# Side-chain changes in an antibody Fv modelled against a cyanobacterial protein

The target was a putative transcriptional regulator from Cyanobacteriota, possibly a single domain of it. The site comprised two helical stretches and neighbouring loops.

Target sequence: MGSSSRITAGVKKTLSLKQPQVGYLIRELRQLAGLTQEQFALRLGVAYATINRWENARVQPSSLALQQIRAVIDELGESPSPQLREGSRNLLLSYLEIQD

Starting Fv: VH: EVQLVESGPALVKPTQTLTLTCSFSGFSLSSSRTWMSWIRQPPGKALEWLALIVYHDGEDYITYSSSLKTRLTISKDTSKSQVVLTMTNMDPVDTATYYCARLLRERSDVPIYIDLWGRGTLVTVSS VL: QPVLTQPPSASGTPGQRVTISCSGSSSNFEGVDVSWYQQVPGTAPKLLIYGNDKRPSGVPDRFSGSKSATSASLAISGLQSEDEADYYCAAIPSPANLIWVFGGGTKLTVL

Here is the predicted structure of the unmutated complex.
């Protein structure tokens, strides 16, 4: 079967990153969006301390939280700003799980 | 078996456009596991990164050195297994050995690094 | 514009341990992975260390790497005359822009 990845080809992959890499991604994404940790927490509907713990590799985000983080990346990828579009796509490239 | 070979002119005149070709074998550029880059080194000076290209999910992603990006174009020709660098408006200060390089990102938890360098090709820009 | 800073030179005598530093200008340098390259004069560079501290097959174990929040370090123990070379660190200091950066290089002299 030469199309074993066909389910993921047309569907956005959820993030499966582990700490500490996922914390670095979250920080880079927040900074790309120009947000403080407090502002990012409000955007995601979580406590400020949760963002801080994620970025400092204290806690692994849940799968639901990873979906929310991925949605922010996807939203920025459709931004009218070239800097946000390019930055979000570069972050995906830098942190995406590689499949054969 | 896995090889990178740079080719192009050894001598160019000021203001001319340089075109360098990197012919590769033993791998493909069909995934984000393998990135290709150009790097130069003026005689006696430090390495200077120029450009990279990587394929991901139907698109090529390209970045250039900030200081040189208006003069650089990188492209690939998968049918010929080649990566091409074009640099416009050459000047004697651009005299350097130009390297083709392969970067690997084997897994998502392994950082990207240069695993293979070509031998380099010296390009002299006449005064 | 991100910069990786290395000392321009280093020296040691055979048998000594020498270290070469690489400091990043980015506030997010803690999450940046560094690789190291050796360049013997007249040759292309070759990989010594990737992922801050990982040694590829064929590189002697007297070469090692380490990383802190603000700097990376290459260490060479049991220094040998053939270690006389230029050493470069490299990284992508800002993953959002995918710009690869080399340090300025360190010329190691074996006395």

All structures and binding effects were predicted by computation, and none was measured. Numbering is sequential along each chain. Binder residues are marked heavy or light, and unmarked residues belong to the target.

Initially, the heavy chain covered R89, L93, S94 and the loop from L96 to I98. The light chain reached E28, Q31 and the helix from N90 to Y95.

## Heavy R33K, H56Y, R105S and R107F

Heavy R33 lay against I98, heavy H56 met L93, and heavy R107 grazed I98. Heavy R105 hydrogen-bonded to the backbone of L93, S94 and L96. With these four changes, predicted binding fell sharply, and the starting design remained the current lead. The candidate could not be placed reliably. Serine was probably too short to reach the target backbone, although no change was isolated.

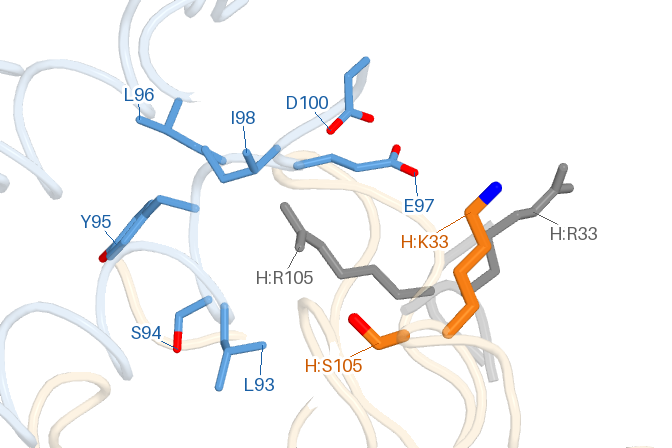
Heavy R105S and R33K near target L93, S94, L96 and I98, with old side chains gray, new ones orange and target residues blue. Here and below, any dashes link polar atoms that lie close in one sampled model; the description keeps to bonds found in a majority of the models.

## Heavy H56V and E106Y, light P95H

Heavy H56 contacted L93 and heavy E106 brushed I98, while light P95 rested on E28 and Y95 and bonded to S94 through its backbone. The new complex was predicted to be about as tight as the current lead and was set aside. Light H95 hydrogen-bonded to E28 and Y95, but heavy V56 scarcely reached L93, and the bonds from heavy R105 to L96 and light N28 to E28 disappeared. Gains and losses may have cancelled.

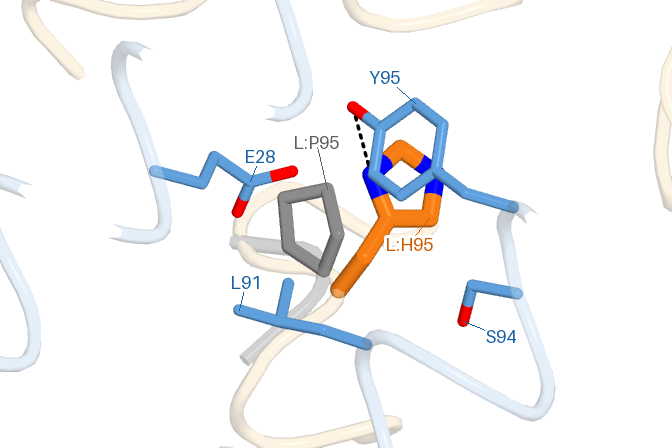
Light P95H beside target E28, S94 and Y95.

## Heavy H56F

The histidine sat against L93. Phenylalanine was expected to leave the binder about as able to bind, and was not kept. Its ring touched L92, L93 and I98, so wider hydrophobic contact alone apparently added little.

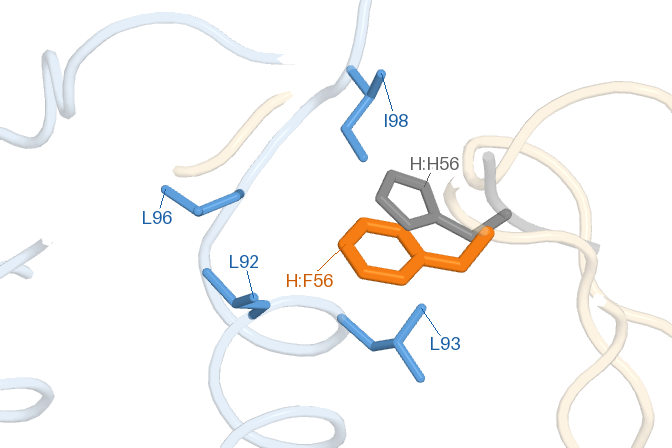
Heavy H56F among target L92, L93, L96 and I98.

## Heavy D109T

This CDR-H3 aspartate had no stable target contact. With threonine present, the modelled hold tightened, and the candidate became the current lead. Threonine made no stable contact either, but heavy R107 gained a salt bridge to D100, while light L98 left L93. Removing a negative charge may have helped the loop approach the target's acidic tail.

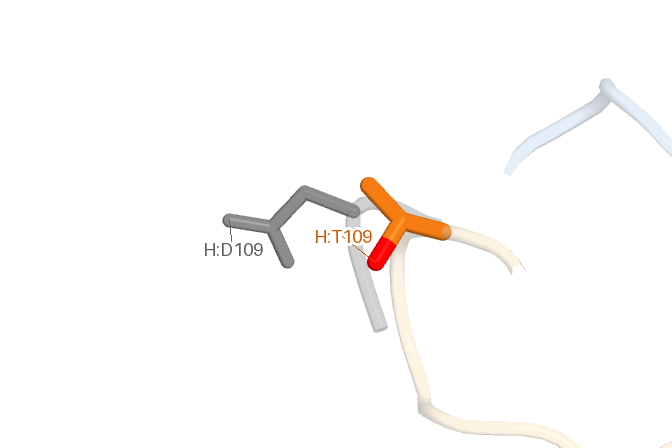
Heavy D109T, with no target residue near enough to be drawn.

## Heavy R33K, E59N and R107L, light A96F

Heavy R33 and heavy R107 both engaged I98 and formed salt bridges to D100, and heavy E59 paired with R89. Light A96 touched L91 and bonded to N90 through its backbone. Predicted binding dropped steeply, and the changes were discarded. No dependable complex emerged. Disrupted charge pairs or crowding by phenylalanine were both plausible causes.

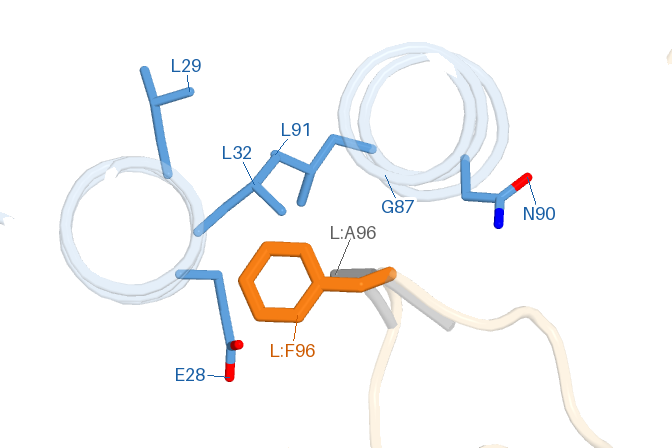
Light A96F near target E28, L32, N90 and L91.

## Heavy E59D, light G31F and P95H

Heavy E59 paired with R89, light G31 grazed Y24, and light P95 rested on E28 and Y95. The modelled complex was about as tight as the current lead, which stayed. Light F31 met Y24 and R27, and light H95 bonded to E28 and S94. The shorter heavy D59 lost its salt bridge and light N28 released E28, perhaps offsetting these gains.

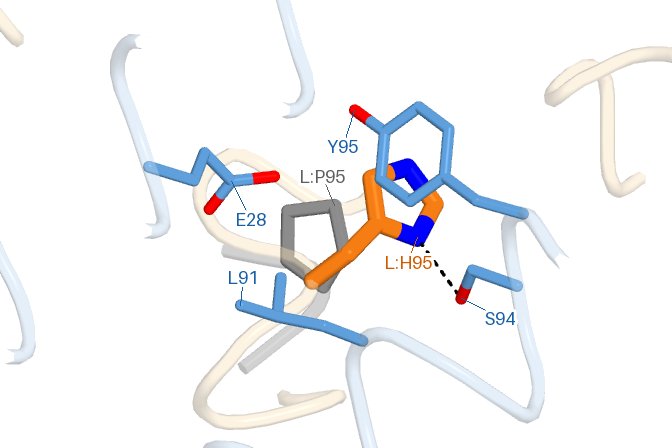
Light P95H with target E28, L91, S94 and Y95.

## Heavy H56F and R105K, light E30D

Heavy H56 touched L93, heavy R105 held the backbone of L93, S94 and L96, and light E30 lay against Y24. The candidate was predicted to be better able to bind and became the current lead. Heavy F56 contacted V11, L93 and L96, and heavy K105 kept the bonds to S94 and L96. Light D30 made a backbone hydrogen bond to Y24 and a salt bridge to R27, which light N28 also engaged, while heavy E59 lost R89. Since heavy H56F alone had been neutral, the polar network at R27 was a plausible but unisolated cause.

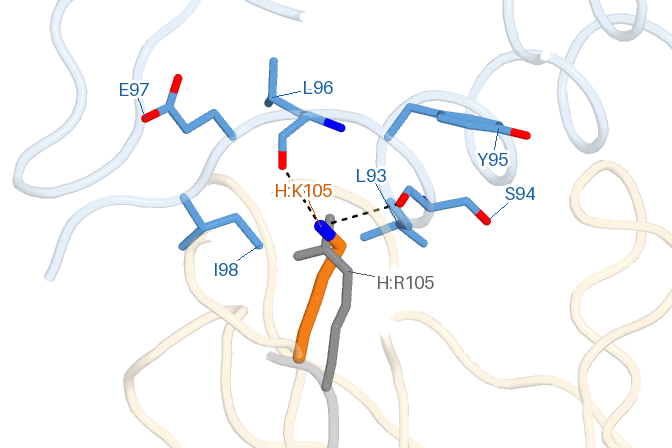
Heavy R105K alongside target L93 to I98.

## Light P95S

The proline rested on E28 and Y95, its backbone bonded to S94. With serine in place, the predicted hold loosened, and the change was dropped. Serine hydrogen-bonded to E28, but contact with Y95 was lost both here and at heavy V110. A small polar side chain seemed a poor substitute for nonpolar surface against that ring.

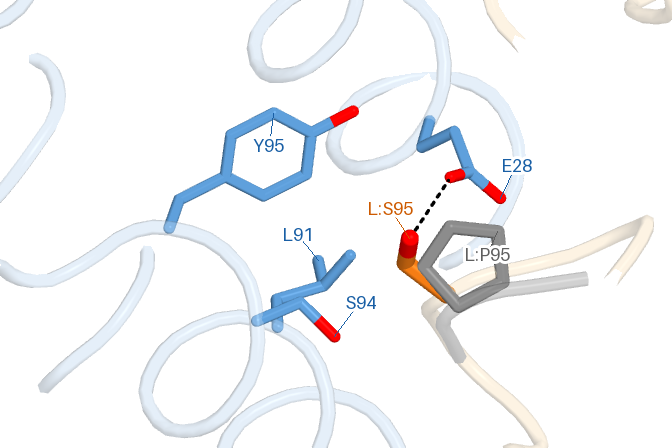
Light P95S beside target E28, S94 and Y95.

## Heavy S31T

This CDR-H1 serine made no lasting contact. Predicted binding stayed about level, and the change was not adopted. Threonine also remained free of the target, so its extra methyl group probably had nothing to engage.

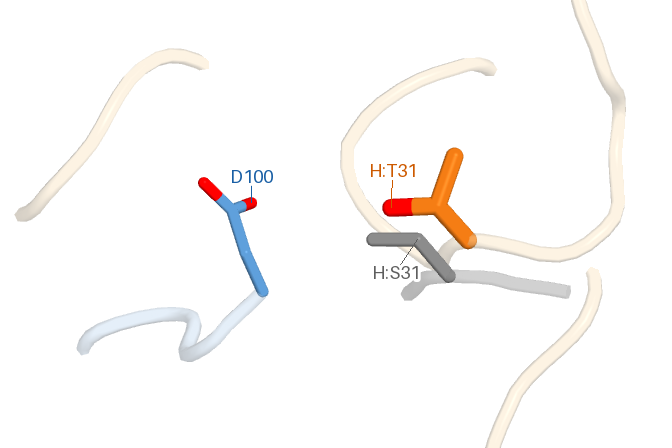
Heavy S31T with target D100.

## Heavy W35S and T109M, light L98N

Heavy W35 lay on L93, heavy T109 brushed Q21 and S94, and light L98 contacted N90 and L93. The complex was computed to be less tight than the current lead and was rejected. Heavy M109 reached L17, S94, Y95 and L96, but neither heavy S35 nor light N98 retained L93. Uncovering that leucine may have outweighed the methionine's contacts.

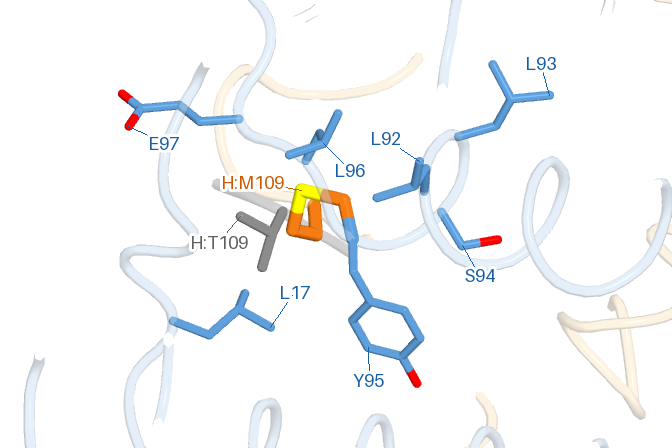
Heavy T109M near target L17, S94, Y95 and L96.

## Heavy S31E and T109N, light A96S

Heavy S31 had no stable partner, heavy T109 skimmed Q21 and S94, and light A96 engaged N90 and L91. The candidate was expected to bind about equally well and was not retained. Heavy E31 stayed unengaged, heavy N109 met L17, and heavy V110 lost Y95. Light S96 preserved the alanine's contacts, probably because it was similarly small.

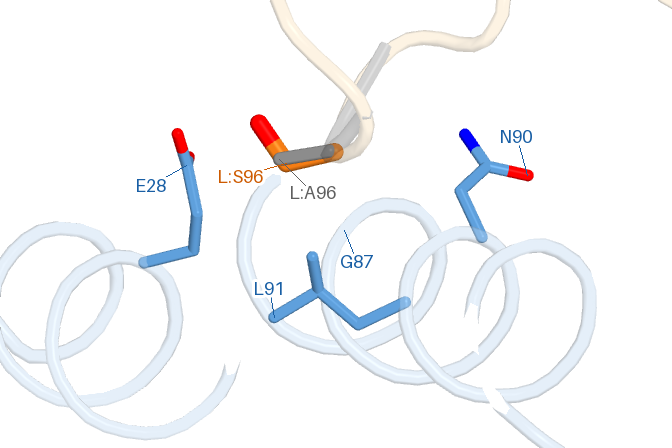
Light A96S among target E28, G87, N90 and L91.

## Heavy F56V, light N28D and P95S

Heavy F56 touched V11, L93 and L96, light N28 hydrogen-bonded to R27, E28 and Q31, and light P95 engaged E28, S94 and Y95. With these changes present, the modelled hold loosened greatly, and the current lead stood. Heavy V56 shifted to I7 and I98, and light S95 bonded to E28 while touching Y95. Light D28 lost all stable contact, possibly repelled by E28, which may have compounded the cost already seen for light P95S.

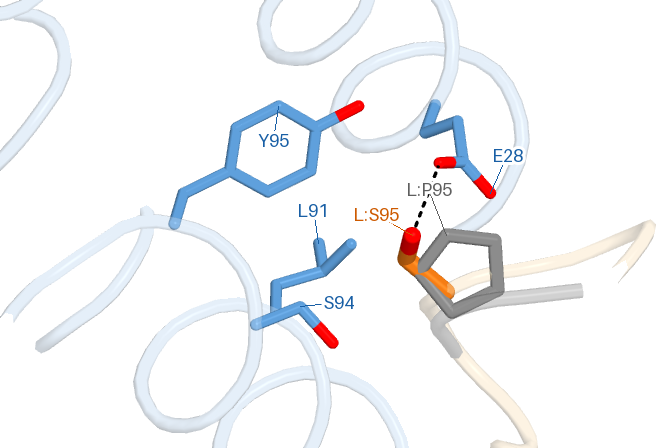
Light P95S near target E28, L91, S94 and Y95.

## Light A96D

The alanine sat against L91, its backbone bonded to N90. Predicted binding went down, and alanine was retained. Aspartate kept both contacts but brought its carboxylate close to E28, making charge repulsion the likely penalty.

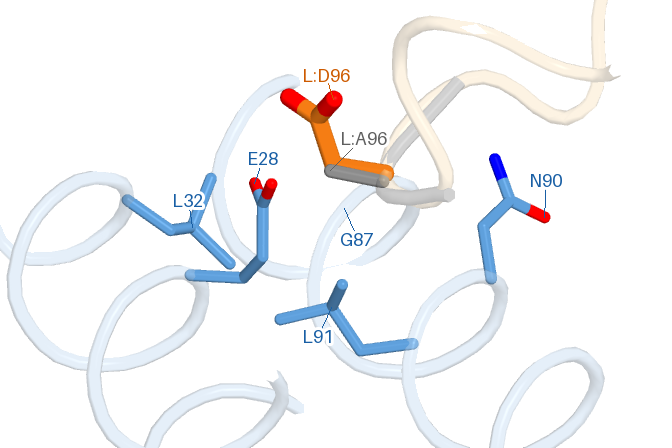
Light A96D beside target E28, N90 and L91.

## Light G31Y

The glycine only grazed Y24 and R27. The predicted complex was far less tight than the current lead, and the change was discarded. Tyrosine lay on Y24 and hydrogen-bonded to E28, while light N28 lost R27 and Q31. Phenylalanine had been tolerated here in another combination, so the hydroxyl's disturbance of the polar network seemed a likelier cause than bulk alone.

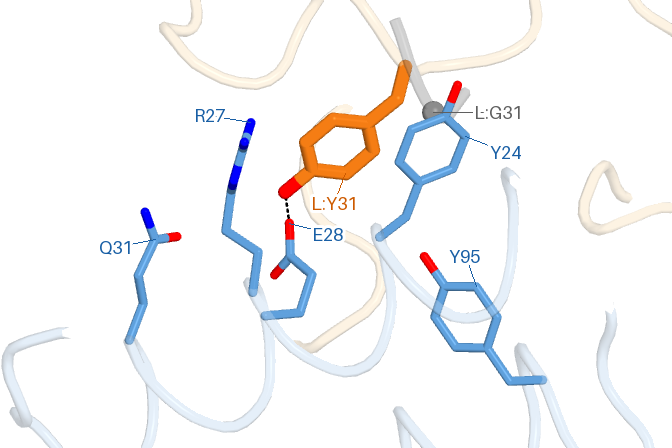
Light G31Y with target Y24, R27, E28 and Q31.

## Heavy V110P and P111V, light D33F and P95M

Heavy V110 touched Y95, and light P95 engaged E28, S94 and Y95. Heavy P111 and light D33 had no stable partners. These changes were predicted to leave the binder better able to bind, and the candidate became the current lead. Heavy P110 spread across Q21, S94 and Y95, and light M95 covered S94 and Y95 while bonding to E28 through its backbone. Light F33 brushed Q21, heavy V111 stayed unengaged, and light S94 replaced light N28 in bonding to E28. Closer enclosure of S94 and Y95 probably helped, though no single change could be credited.

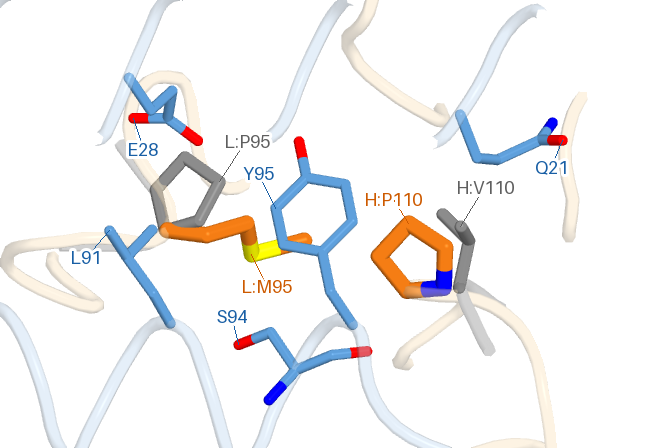
Light P95M and heavy V110P around target Q21, E28, S94 and Y95.

## Heavy F56D, E59H and K105Y

Heavy F56 lay against R89 and L93, and heavy E59 had no lasting contact. Heavy K105 bonded to the S94 backbone and touched I98. With all three replaced, the computed hold weakened, and the candidate was dropped. Heavy Y105 kept the lysine's contacts and heavy H59 made no stable ones, while heavy D56 retained only L93. Placing a carboxylate against leucine, or losing positive charge near the acidic tail, could explain the decline.

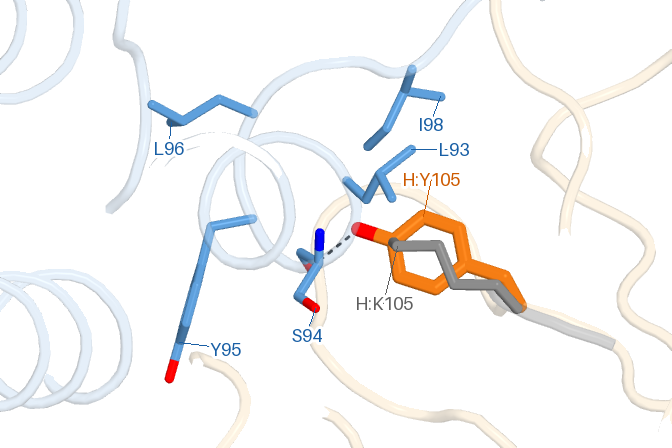
Heavy K105Y beside target L93, S94, L96 and I98.

## Light L98Y

The leucine rested on N90. Predicted binding stayed roughly where it was, and the change was not kept. Tyrosine reached L93 and hydrogen-bonded to S94 and the N90 backbone, and heavy S32 gained a bond to D100. The contacts did not explain the lack of benefit.

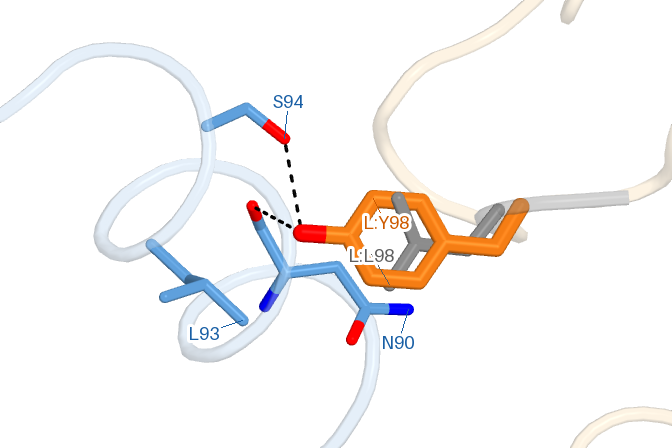
Light L98Y with target N90, L93 and S94.

## Combined changes and interface preferences

The best design carried heavy H56F, R105K, D109T, V110P and P111V, with light E30D, D33F and P95M. It was predicted to bind far better than the starting Fv, through a confidently modelled interface.

Final Fv: VH: EVQLVESGPALVKPTQTLTLTCSFSGFSLSSSRTWMSWIRQPPGKALEWLALIVYFDGEDYITYSSSLKTRLTISKDTSKSQVVLTMTNMDPVDTATYYCARLLKERSTPVIYIDLWGRGTLVTVSS VL: QPVLTQPPSASGTPGQRVTISCSGSSSNFDGVFVSWYQQVPGTAPKLLIYGNDKRPSGVPDRFSGSKSATSASLAISGLQSEDEADYYCAAIPSMANLIWVFGGGTKLTVL

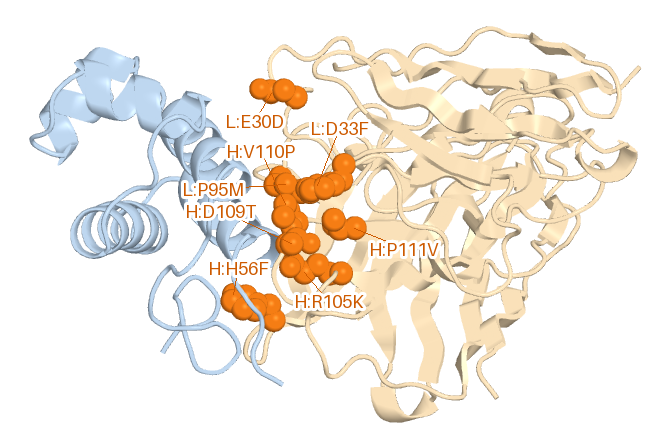
The final complex, with the target pale blue, the binder pale orange and side chains that differ from the start as orange spheres.

The predictions favored nonpolar cover over the helix from R89 to Y95. Heavy V54, F56 and Y61 supplied it around target R89 and L93, as did heavy P110 and light M95 around target S94 and Y95. A small, uncharged residue suited light position 96 beside L91.

Toward the acidic tail, they favored long basic side chains: heavy K105 at the S94 backbone, heavy R107 at E97 and heavy R33 at D100. At heavy position 109, neutral threonine was preferred to aspartate. On the other helix, they favored a polar network, with the amide of light N28 at R27 and Q31, the carboxylate of light D30 at R27 and the hydroxyl of light S94 at E28.

Single changes argued against serine at light position 95, aspartate at light position 96 and tyrosine at light position 31. Combined changes argued less firmly against aspartate at light position 28 or heavy position 56, against uncovering L93, and against stripping basic residues from CDR-H3. Added contacts often brought no predicted gain, especially when existing ones were lost.